User: What surface does this antibody Fv cover on its target, an OmpR/PhoB-type domain-containing protein from Nitrobacteraceae?

Target: MTELSKQELVVKVAALTATIEDMRRSMVLAASLPAGWRLTPKERDLFLALISNETVTKPMAMVILYGANQDGRETHSVDVFISRIRRKTEDHSVTIETINRTGYRLVDRLVWAKTLKLDTCVAH

Starting Fv: VH: EVKLQESGGGLVQPGGSLKLSCATSGFDLLYHHMYWVRQTPEKRLEWVAYIKTDSDTKYYPDTVKGRFTISRDNAKNTLYLQMSRLKSEDTAMYYCARIGSGRALGYWGQGTTVTVSS VL: DIVLTQSPSSLSASLGDTITITCHASQNINDYLSWYQQKPGNIPKLLIYKASNLRTGVPSRFSGSGSGTGFTLTISSLQPEDIATYYCQQYYNYSTTFGGGTKLEIK

Here is the predicted structure of the unmutated complex.
């Protein structure tokens, strides 16, 4: 019989709680986006960052896509995800601009935030 | 199937008012910026109103600013153009158009004719 | 406003010909230019978007090129159904404008 200490249980509960909240946030975002976009979870996280920030730099996008575990991946993989989002939103009024050598921005960011009921995510 | 259907055109005297409607189907209007575009009897194409998805961001060329009002009811999938103080130069075929691939106007309605004449 | 000047205003050509229509923008519009075909009695139809991208279902004998201020529409191997008026449109910003049109006739 193995018993976890009170401290080990507290840490595990905190980690599971954080995981549940991340999953709930992802489900809310999926419900806020058009079903026809069919964005994957990573694509959704990147799109949310484009809503939340005036500019999403390539280093910021790398953290969003891969966290601390980037495993030698280069920033060109960001371009691939942006290209996929562009293709999946092509028939809507979504425009993602490339900022040379810097990153990306969502045209009409605040309009989209209001449209998708995400405007509390972009305060300032 | 994307469909756009304009209505409400007709004959009106100078100074009169008219409200055009554009019924949309086959897509969710909520996620699209929309234009009203007119074609004059001389076959020139001119935009006359633009509205973004938030229903509040609206633009007009100087030729109609203050006289035309674009609006949308996203729940009813319907776009509107309220026209006031109409002039003979407003005589045209009026189209609603949806922005599509590459932000070009990929979808146009069949149009509704507005004739402003004494 | 960004002015688009189309040339020529009318054009007469023979079946099988290759023709070009030009559109000049009064300022840099990058590649935000589209081409439309309007056959007599019909609504405008999008042919090309983003200067060179052929819309699905448009015959490959249509092509577009250009960037900045100078753009061309090329129609090769003219067919009888190509009788139409052709318009360019810039959509660099919301204040979109159209060229004056080019009326194509086949003799």
């Amino acid at each position: 019989m193995t018993e976890l200490s009170k401290q080990e249980l507290v840490v595990k509960v905190a980690a599971l709680t954080a995981t549940i909240e991340d999953m709930r946030r992802s489900m809310v975002l999926a419900a806020s986006l058009p079903a026809g976009w069919r964005l994957t979870p990573k694509e959704r996280d990147l799109f949310l960052a484009l809503i939340s920030n005036e500019t999403v730099t390539k280093p910021m996008a790398m953290v969003i896509l891969y966290g601390a575990n980037q495993d030698g991946r280069e920033t060109h993989s960001v371009d691939v995800f942006i290209s996929r989002i562009r293709r999946k939103t092509e028939d809507h009024s979504v425009t993602i601009e490339t900022i040379n050598r810097t990153g990306y921005r969502l045209v009409d960011r605040l309009v989209w935030a209001k449209t998708l009921k995400l405007d509390t995510c972009v305060a300032h | 199937e994307v469909k756009l259907q304009e209505s409400g055109g007709g004959l009106v005297q100078p100074g009169g008012s008219l409200k055009l409607s554009c019924a949309t189907s086959g897509f969710d209007l909520l996620y699209h910026h929309m234009y009203w575009v007119r074609q004059t009897p001389e076959k020139r194409l001119e935009w006359v109103a633009y509205i973004k998805t938030d229903s509040d961001t609206k633009y007009y060329p100087d030729t109609v600013k203050g006289r035309f009002t674009i609006s949308r009811d996203n729940a009813k999938n319907t776009l509107y153009l309220q026209m006031s103080r109409l002039k003979s130069e407003d005589t045209a075929m009026y189209y609603c158009a949806r922005i599509g691939s590459g932000r070009a106007l990929g979808y146009w309605g069949q149009g509704t004719t507005v004739t402003v004449s004494s | 406003d960004i002015v688009l000047t189309q040339s020529p205003s009318s054009l007469s050509a023979s079946l099988g010909d290759t023709i070009t229509i030009t559109c000049h923008a009064s300022q840099n519009i990058n590649d935000y230019l589209s081409w439309y075909q309007q056959k007599p009695g019909n609504i405008p139809k999008l042919l090309i978007y983003k200067a060179s991208n052929l819309r699905t279902g448009v015959p490959s004998r249509f092509s577009g090129s250009g960037s900045g201020t100078g753009f061309t529409l090329t129609i090769s191997s003219l067919q009888p159904e190509d009788i139409a008026t052709y318009y360019c449109q810039q959509y660099y910003n919301y204040s979109t404008t159209f060229g004056g049109g080019t009326k194509l006739e086949i003799k």

Model: It covers the target's E90–S93 loop, the strand after it, D108 and a helix spanning V111–L116, with P34 and W37 alongside. Numbering is sequential along each chain. Binder residues carry VH or VL, and unprefixed residues are the target's. All structures and outcomes here are computed predictions of the interface, not measurements.

User: With the starting design as the baseline, what does VH Y31K+H32E+R98H do?

Model: It is predicted to impair binding greatly. In the baseline, VH Y31 rests against P34, H92, W112 and L116, VH H32 touches H92, and VH R98 forms a salt bridge with D91. The variant has no reliable pose, so the cause is unclear.

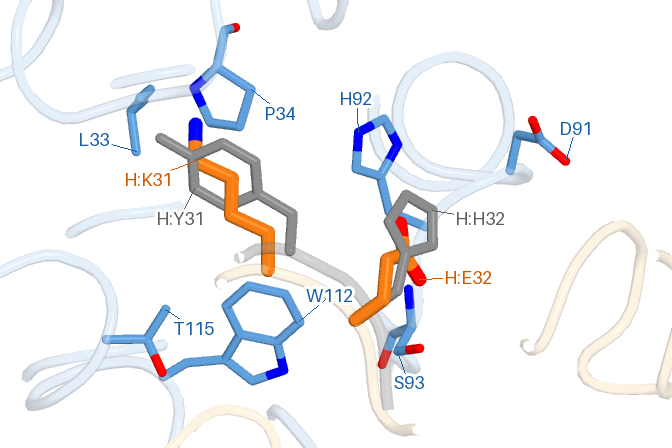
VH Y31K+H32E overlaid on the baseline pose near H92 and W112, with old side chains gray, new ones orange and target residues blue. The close-ups each come from a single predicted structure, whose polar contacts are dashed; the discussion ignores those that don't recur across predictions.

User: How about VH L30I+Y31N+R98K?

Model: This is a far poorer predicted binder, again without a dependable pose. Isoleucine alters the shape that meets T115, asparagine removes an aromatic surface, and lysine keeps arginine's charge with less hydrogen-bonding capacity. Any of these could matter.

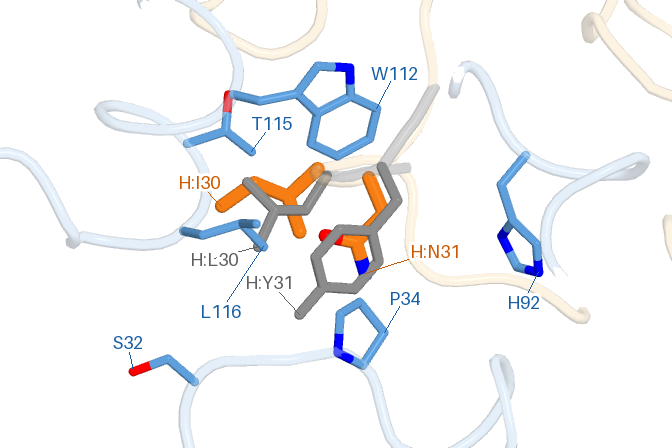
VH L30I+Y31N near P34, H92, W112 and T115.

User: And VH K52P+R98K+S101N?

Model: It is much less likely to bind, by the model, which cannot place it with confidence. Proline cannot reproduce the salt bridge from VH K52 to D108, while VH S101 only grazes E90 to begin with. Every round so far replaces VH R98, but never alone.

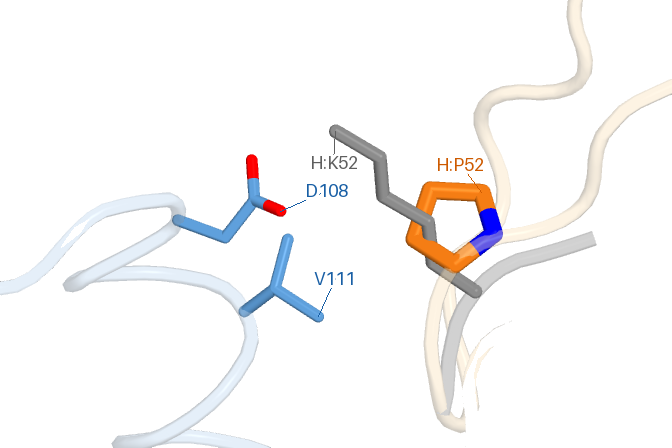
VH K52P beside D108 and V111.

User: What happens with just VH L30F?

Model: It is inferior by the score. Phenylalanine lies against T115 as leucine does, but VH R98 loses its hydrogen bond to the D91 backbone and VH R103 leaves T95. The larger ring may shift the fit enough to disturb CDR-H3.

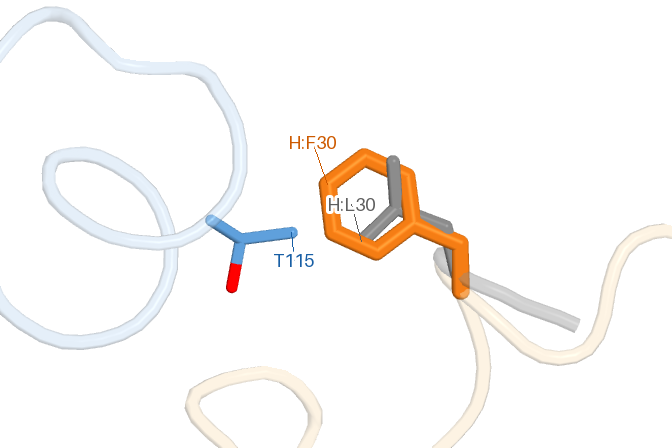
VH L30F beside T115.

User: What about VH H32N+H33Q+T53Q?

Model: The predictions show a large impairment. VH N32 and VH Y31 largely let go of H92, and VH Q33 lacks the histidine's hydrogen bonds to S93 and D108. VH Q53 touches V111 and T115, but loses threonine's contact with W112 and hydrogen bond to T115. A new bond from VH Y107 to D91 apparently cannot compensate.

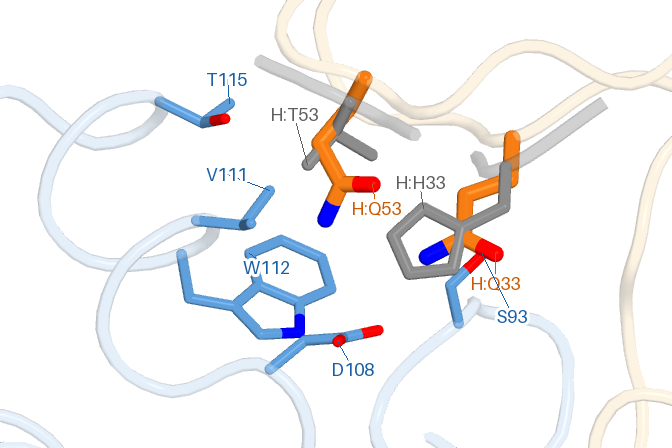
VH H33Q+T53Q near S93, D108, V111, W112 and T115.

User: How does VH Y31I fare?

Model: It is a poorer predicted binder. Isoleucine keeps the contacts with P34, H92 and W112 but falls short of L116. It seems to give up tyrosine's reach while adding nothing in exchange.

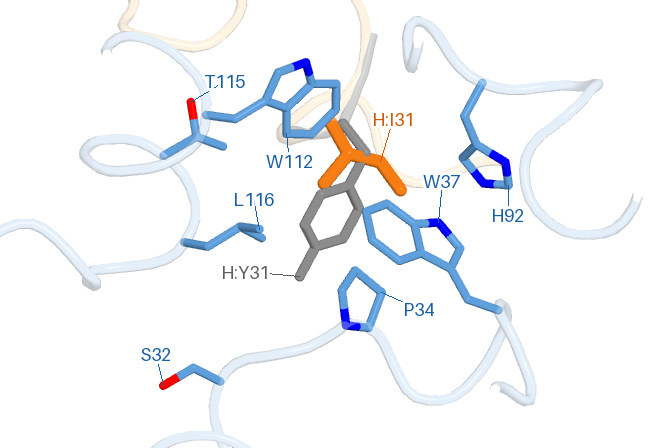
VH Y31I among P34, H92, W112 and L116.

User: And VH Y107I?

Model: The score is about unchanged, so the baseline stays. The tyrosine only brushes D91, and isoleucine makes no lasting contact. VH R98 loses its bond to the D91 backbone here too, so that loss alone probably doesn't explain the VH L30F result.

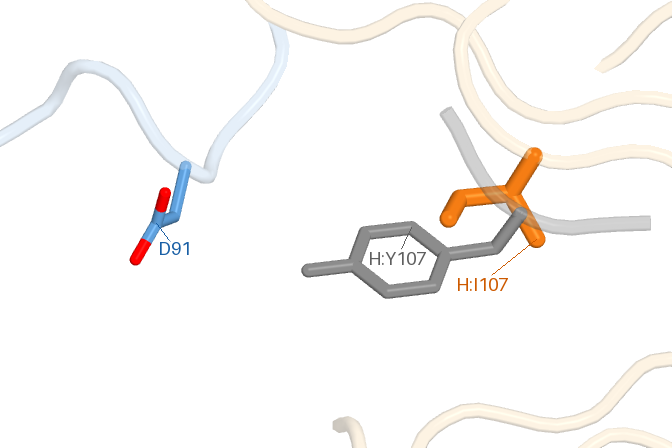
VH Y107I near D91.

User: What comes of VH T53Q+T57I+Y107H?

Model: It is far inferior by the score, with no trustworthy pose. VH T57 and VH Y107 are peripheral, skimming V111 and D91, whereas VH T53 sits directly on the helix. That makes VH T53Q a plausible cause, though it is not isolated.

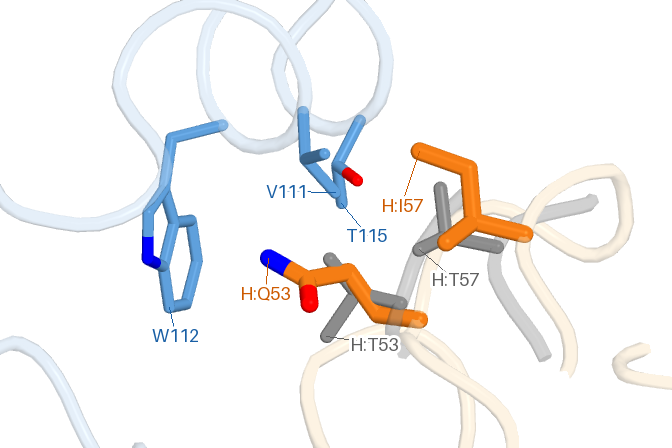
VH T53Q+T57I near V111, W112 and T115.

User: What does VH Y31T do?

Model: It is predicted to improve binding and becomes the baseline. Like isoleucine, threonine touches P34, H92 and W112 and misses L116. However, it also hydrogen-bonds to H92, and its backbone pairs with that of S93. These polar contacts may explain the difference, even with VH R103 coming off T95.

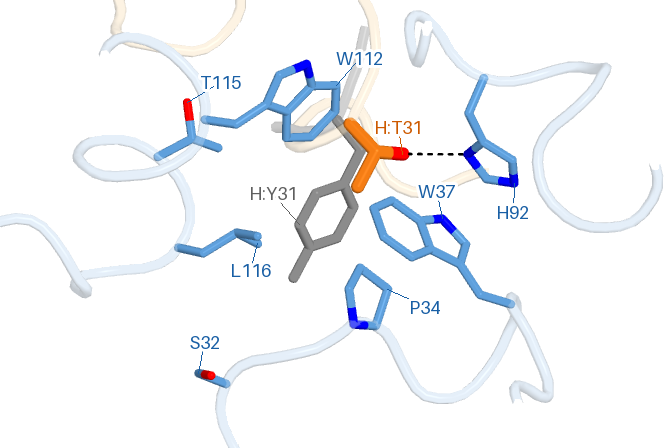
VH Y31T among P34, H92, W112 and L116.

User: From there, how does VH H32N+I99V+G100I compare?

Model: It is a better predicted binder, and all three edits carry forward. VH N32 keeps the histidine's bond to the D91 backbone while giving up its packing against H92. VH V99 gains a backbone hydrogen bond with S93, and VH I100 presses on D91, which glycine hardly reaches. VH R98 also settles against D91, and VH S101 meets E90 and pairs backbones with H92. CDR-H3 appears to fit this loop more closely, though the credit belongs to the set.

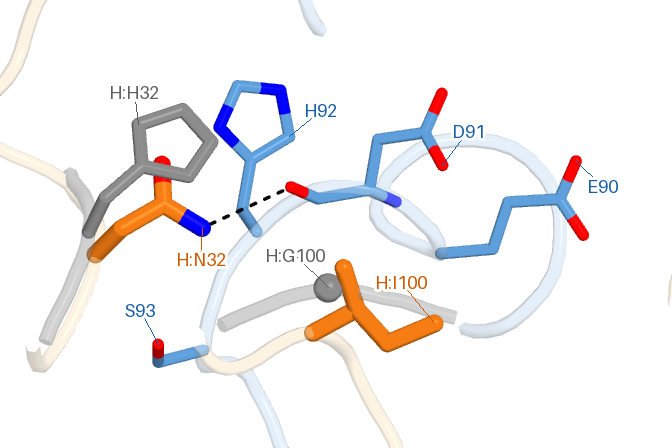
VH H32N+G100I along E90, D91, H92 and S93.

User: What about VH H33I+K52I+D54R?

Model: The model finds it much less likely to bind and offers no firm pose. The isoleucines remove both polar partners of D108, and arginine puts a positive charge where VH D54 lies against K114. Either could be costly.

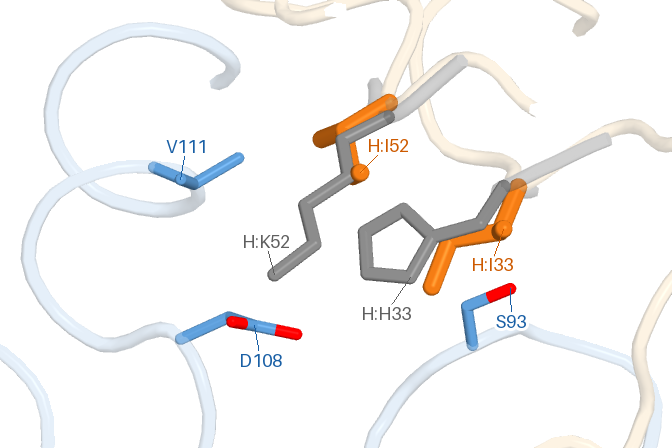
VH H33I+K52I overlaid on the baseline pose near S93, D108 and V111.

User: And VH T31Y+G102Y+R103G?

Model: It is superior by the score and becomes the baseline. The restored VH Y31 gives up threonine's hydrogen bond to H92, but adds P34 and L116 to the current contacts with W37, H92 and W112, and keeps the S93 backbone pairing. VH Y102 retains glycine's backbone bond with T95, lies against that residue and hydrogen-bonds to R86. VH G103 removes a side chain that scarcely touches T95. Nearby, VH N32 gains a bond to H92, and VH S101 to the T89 and E90 backbones. This round cannot show whether tyrosine itself now beats threonine at VH 31.

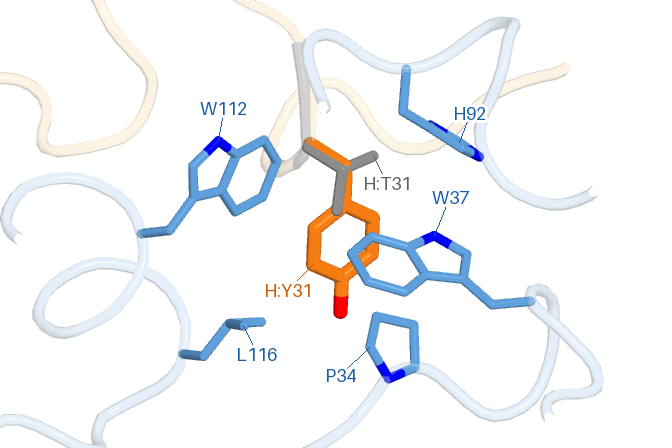
VH T31Y among P34, W37, H92, W112 and L116.

User: How does VH N32T+D54I+V99L do?

Model: It is predicted to impair binding severely, and its pose is uncertain. The edits replace an amide bonded to D91 and H92, an acid beside K114, and a compact valine whose backbone bonds with S93. Their effects cannot be separated.

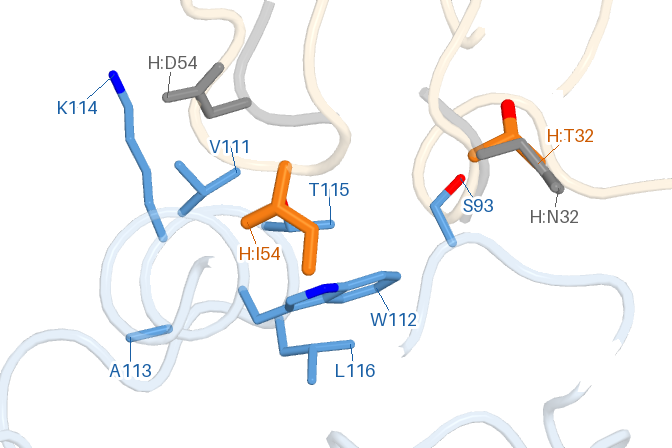
VH N32T+D54I overlaid on the baseline pose near S93, V111, K114 and T115.

User: What about VH N32T+H33Q+D56K?

Model: It is a much poorer predicted binder. VH T32 loses the bonds to D91 and H92, and VH K56 replaces a salt bridge to K114 with a nearby like charge. VH Q33 preserves the histidine's contacts this time. VH Y31 moves from W37 and H92 toward T115, which VH L30 leaves. New bonds from VH R98 to H92 and VL Y49 to E90 seem not to offset this.

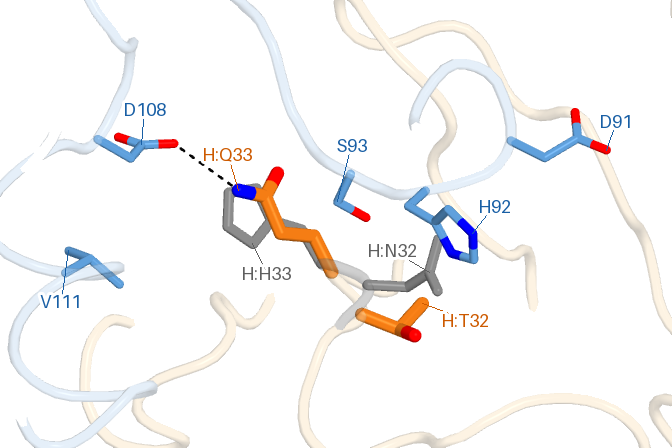
VH N32T+H33Q near D91, H92, S93 and D108.

User: And VH D56R alone?

Model: Predicted binding is essentially level, and the baseline is kept. The salt bridge to K114 disappears and VH D54 also leaves that lysine, while arginine finds no steady partner. The bridge therefore looks dispensable, perhaps because it is exposed to water.

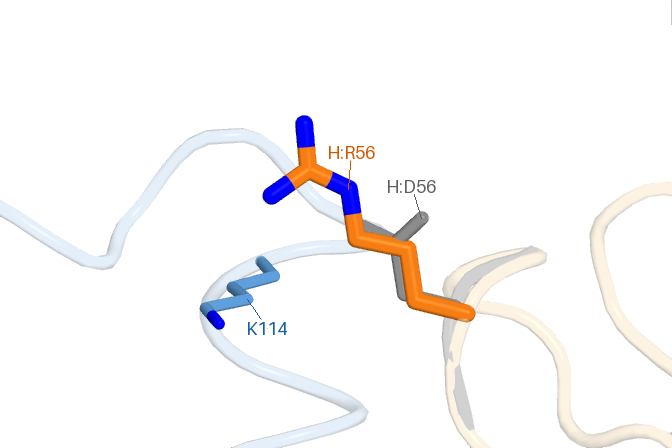
VH D56R near K114.

User: What does VH Y102L do?

Model: It is less likely to bind, by the model. Leucine keeps the T95 contacts and adds V107, but has no hydroxyl to offer R86. VH S101 gains a backbone bond with T95 while losing bonds to the T89, E90 and H92 backbones. Tyrosine may thus both engage R86 and hold its neighbor in place.

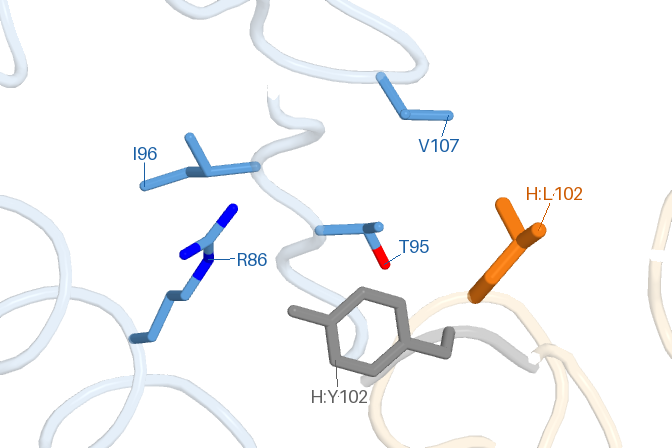
VH Y102L among R86, T95, I96 and V107.

User: How about VH T53E?

Model: It is far inferior by the score. Glutamate touches V111, W112 and T115 and hydrogen-bonds to W112, but loses threonine's bond to T115 and brings a negative charge near D108. VH Y31 slips off W37 and H92 and loses its S93 pairing, although VH R98 gains a bond to H92 and VL Y49 to E90. Both length and charge may be at fault, since variants with the similarly long but neutral glutamine also fare badly.

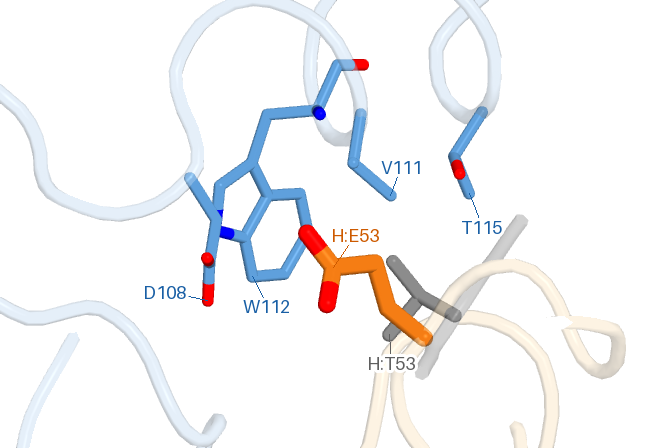
VH T53E near D108, V111, W112 and T115.

User: Which design is best overall, and what does this target want?

Model: The best is the baseline set by VH T31Y+G102Y+R103G, a far better predicted binder than the start, with a confidently modelled interface. Its net edits are VH H32N+I99V+G100I+G102Y+R103G.

Final Fv: VH: EVKLQESGGGLVQPGGSLKLSCATSGFDLLYNHMYWVRQTPEKRLEWVAYIKTDSDTKYYPDTVKGRFTISRDNAKNTLYLQMSRLKSEDTAMYYCARVISYGALGYWGQGTTVTVSS VL: DIVLTQSPSSLSASLGDTITITCHASQNINDYLSWYQQKPGNIPKLLIYKASNLRTGVPSRFSGSGSGTGFTLTISSLQPEDIATYYCQQYYNYSTTFGGGTKLEIK

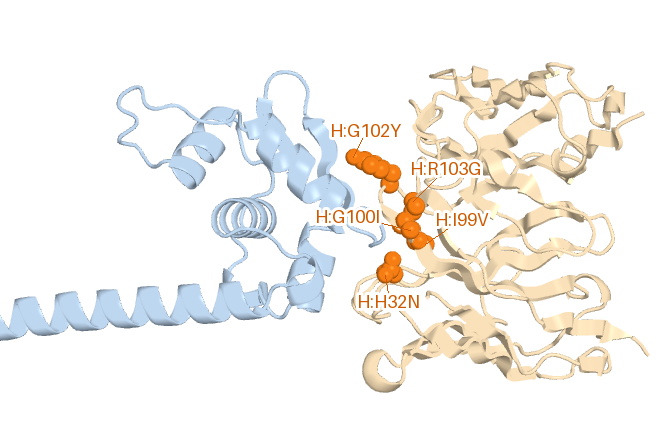
The whole final complex, with the target pale blue, the binder pale orange and side chains that differ from the start as orange spheres.

The predictions favor a binder that follows the target's T89–T95 stretch with hydrogen bonds, many involving backbone. VH N32, R98, V99, I100 and S101 cover this stretch, though their individual shares are unresolved. VH 102 prefers tyrosine, which reaches R86, over leucine. At VH 31, either threonine bonding to H92 or tyrosine spanning the hydrophobic patch around W112 suits the site better than isoleucine.

Against the helix, the predictions favor a small polar threonine at VH 53 and leucine over phenylalanine at VH 30. VH H33 and VH K52 give D108 a hydrogen-bond partner and a positive charge, although neither is tested alone. VH 56 and VH 107 each tolerate a substitution in the designs where it is tried.

The clearest thing to avoid is a long acidic side chain at VH 53, near D108. Combined edits that strip the polar partners from D91, H92 or D108 are also predicted to bind much more poorly.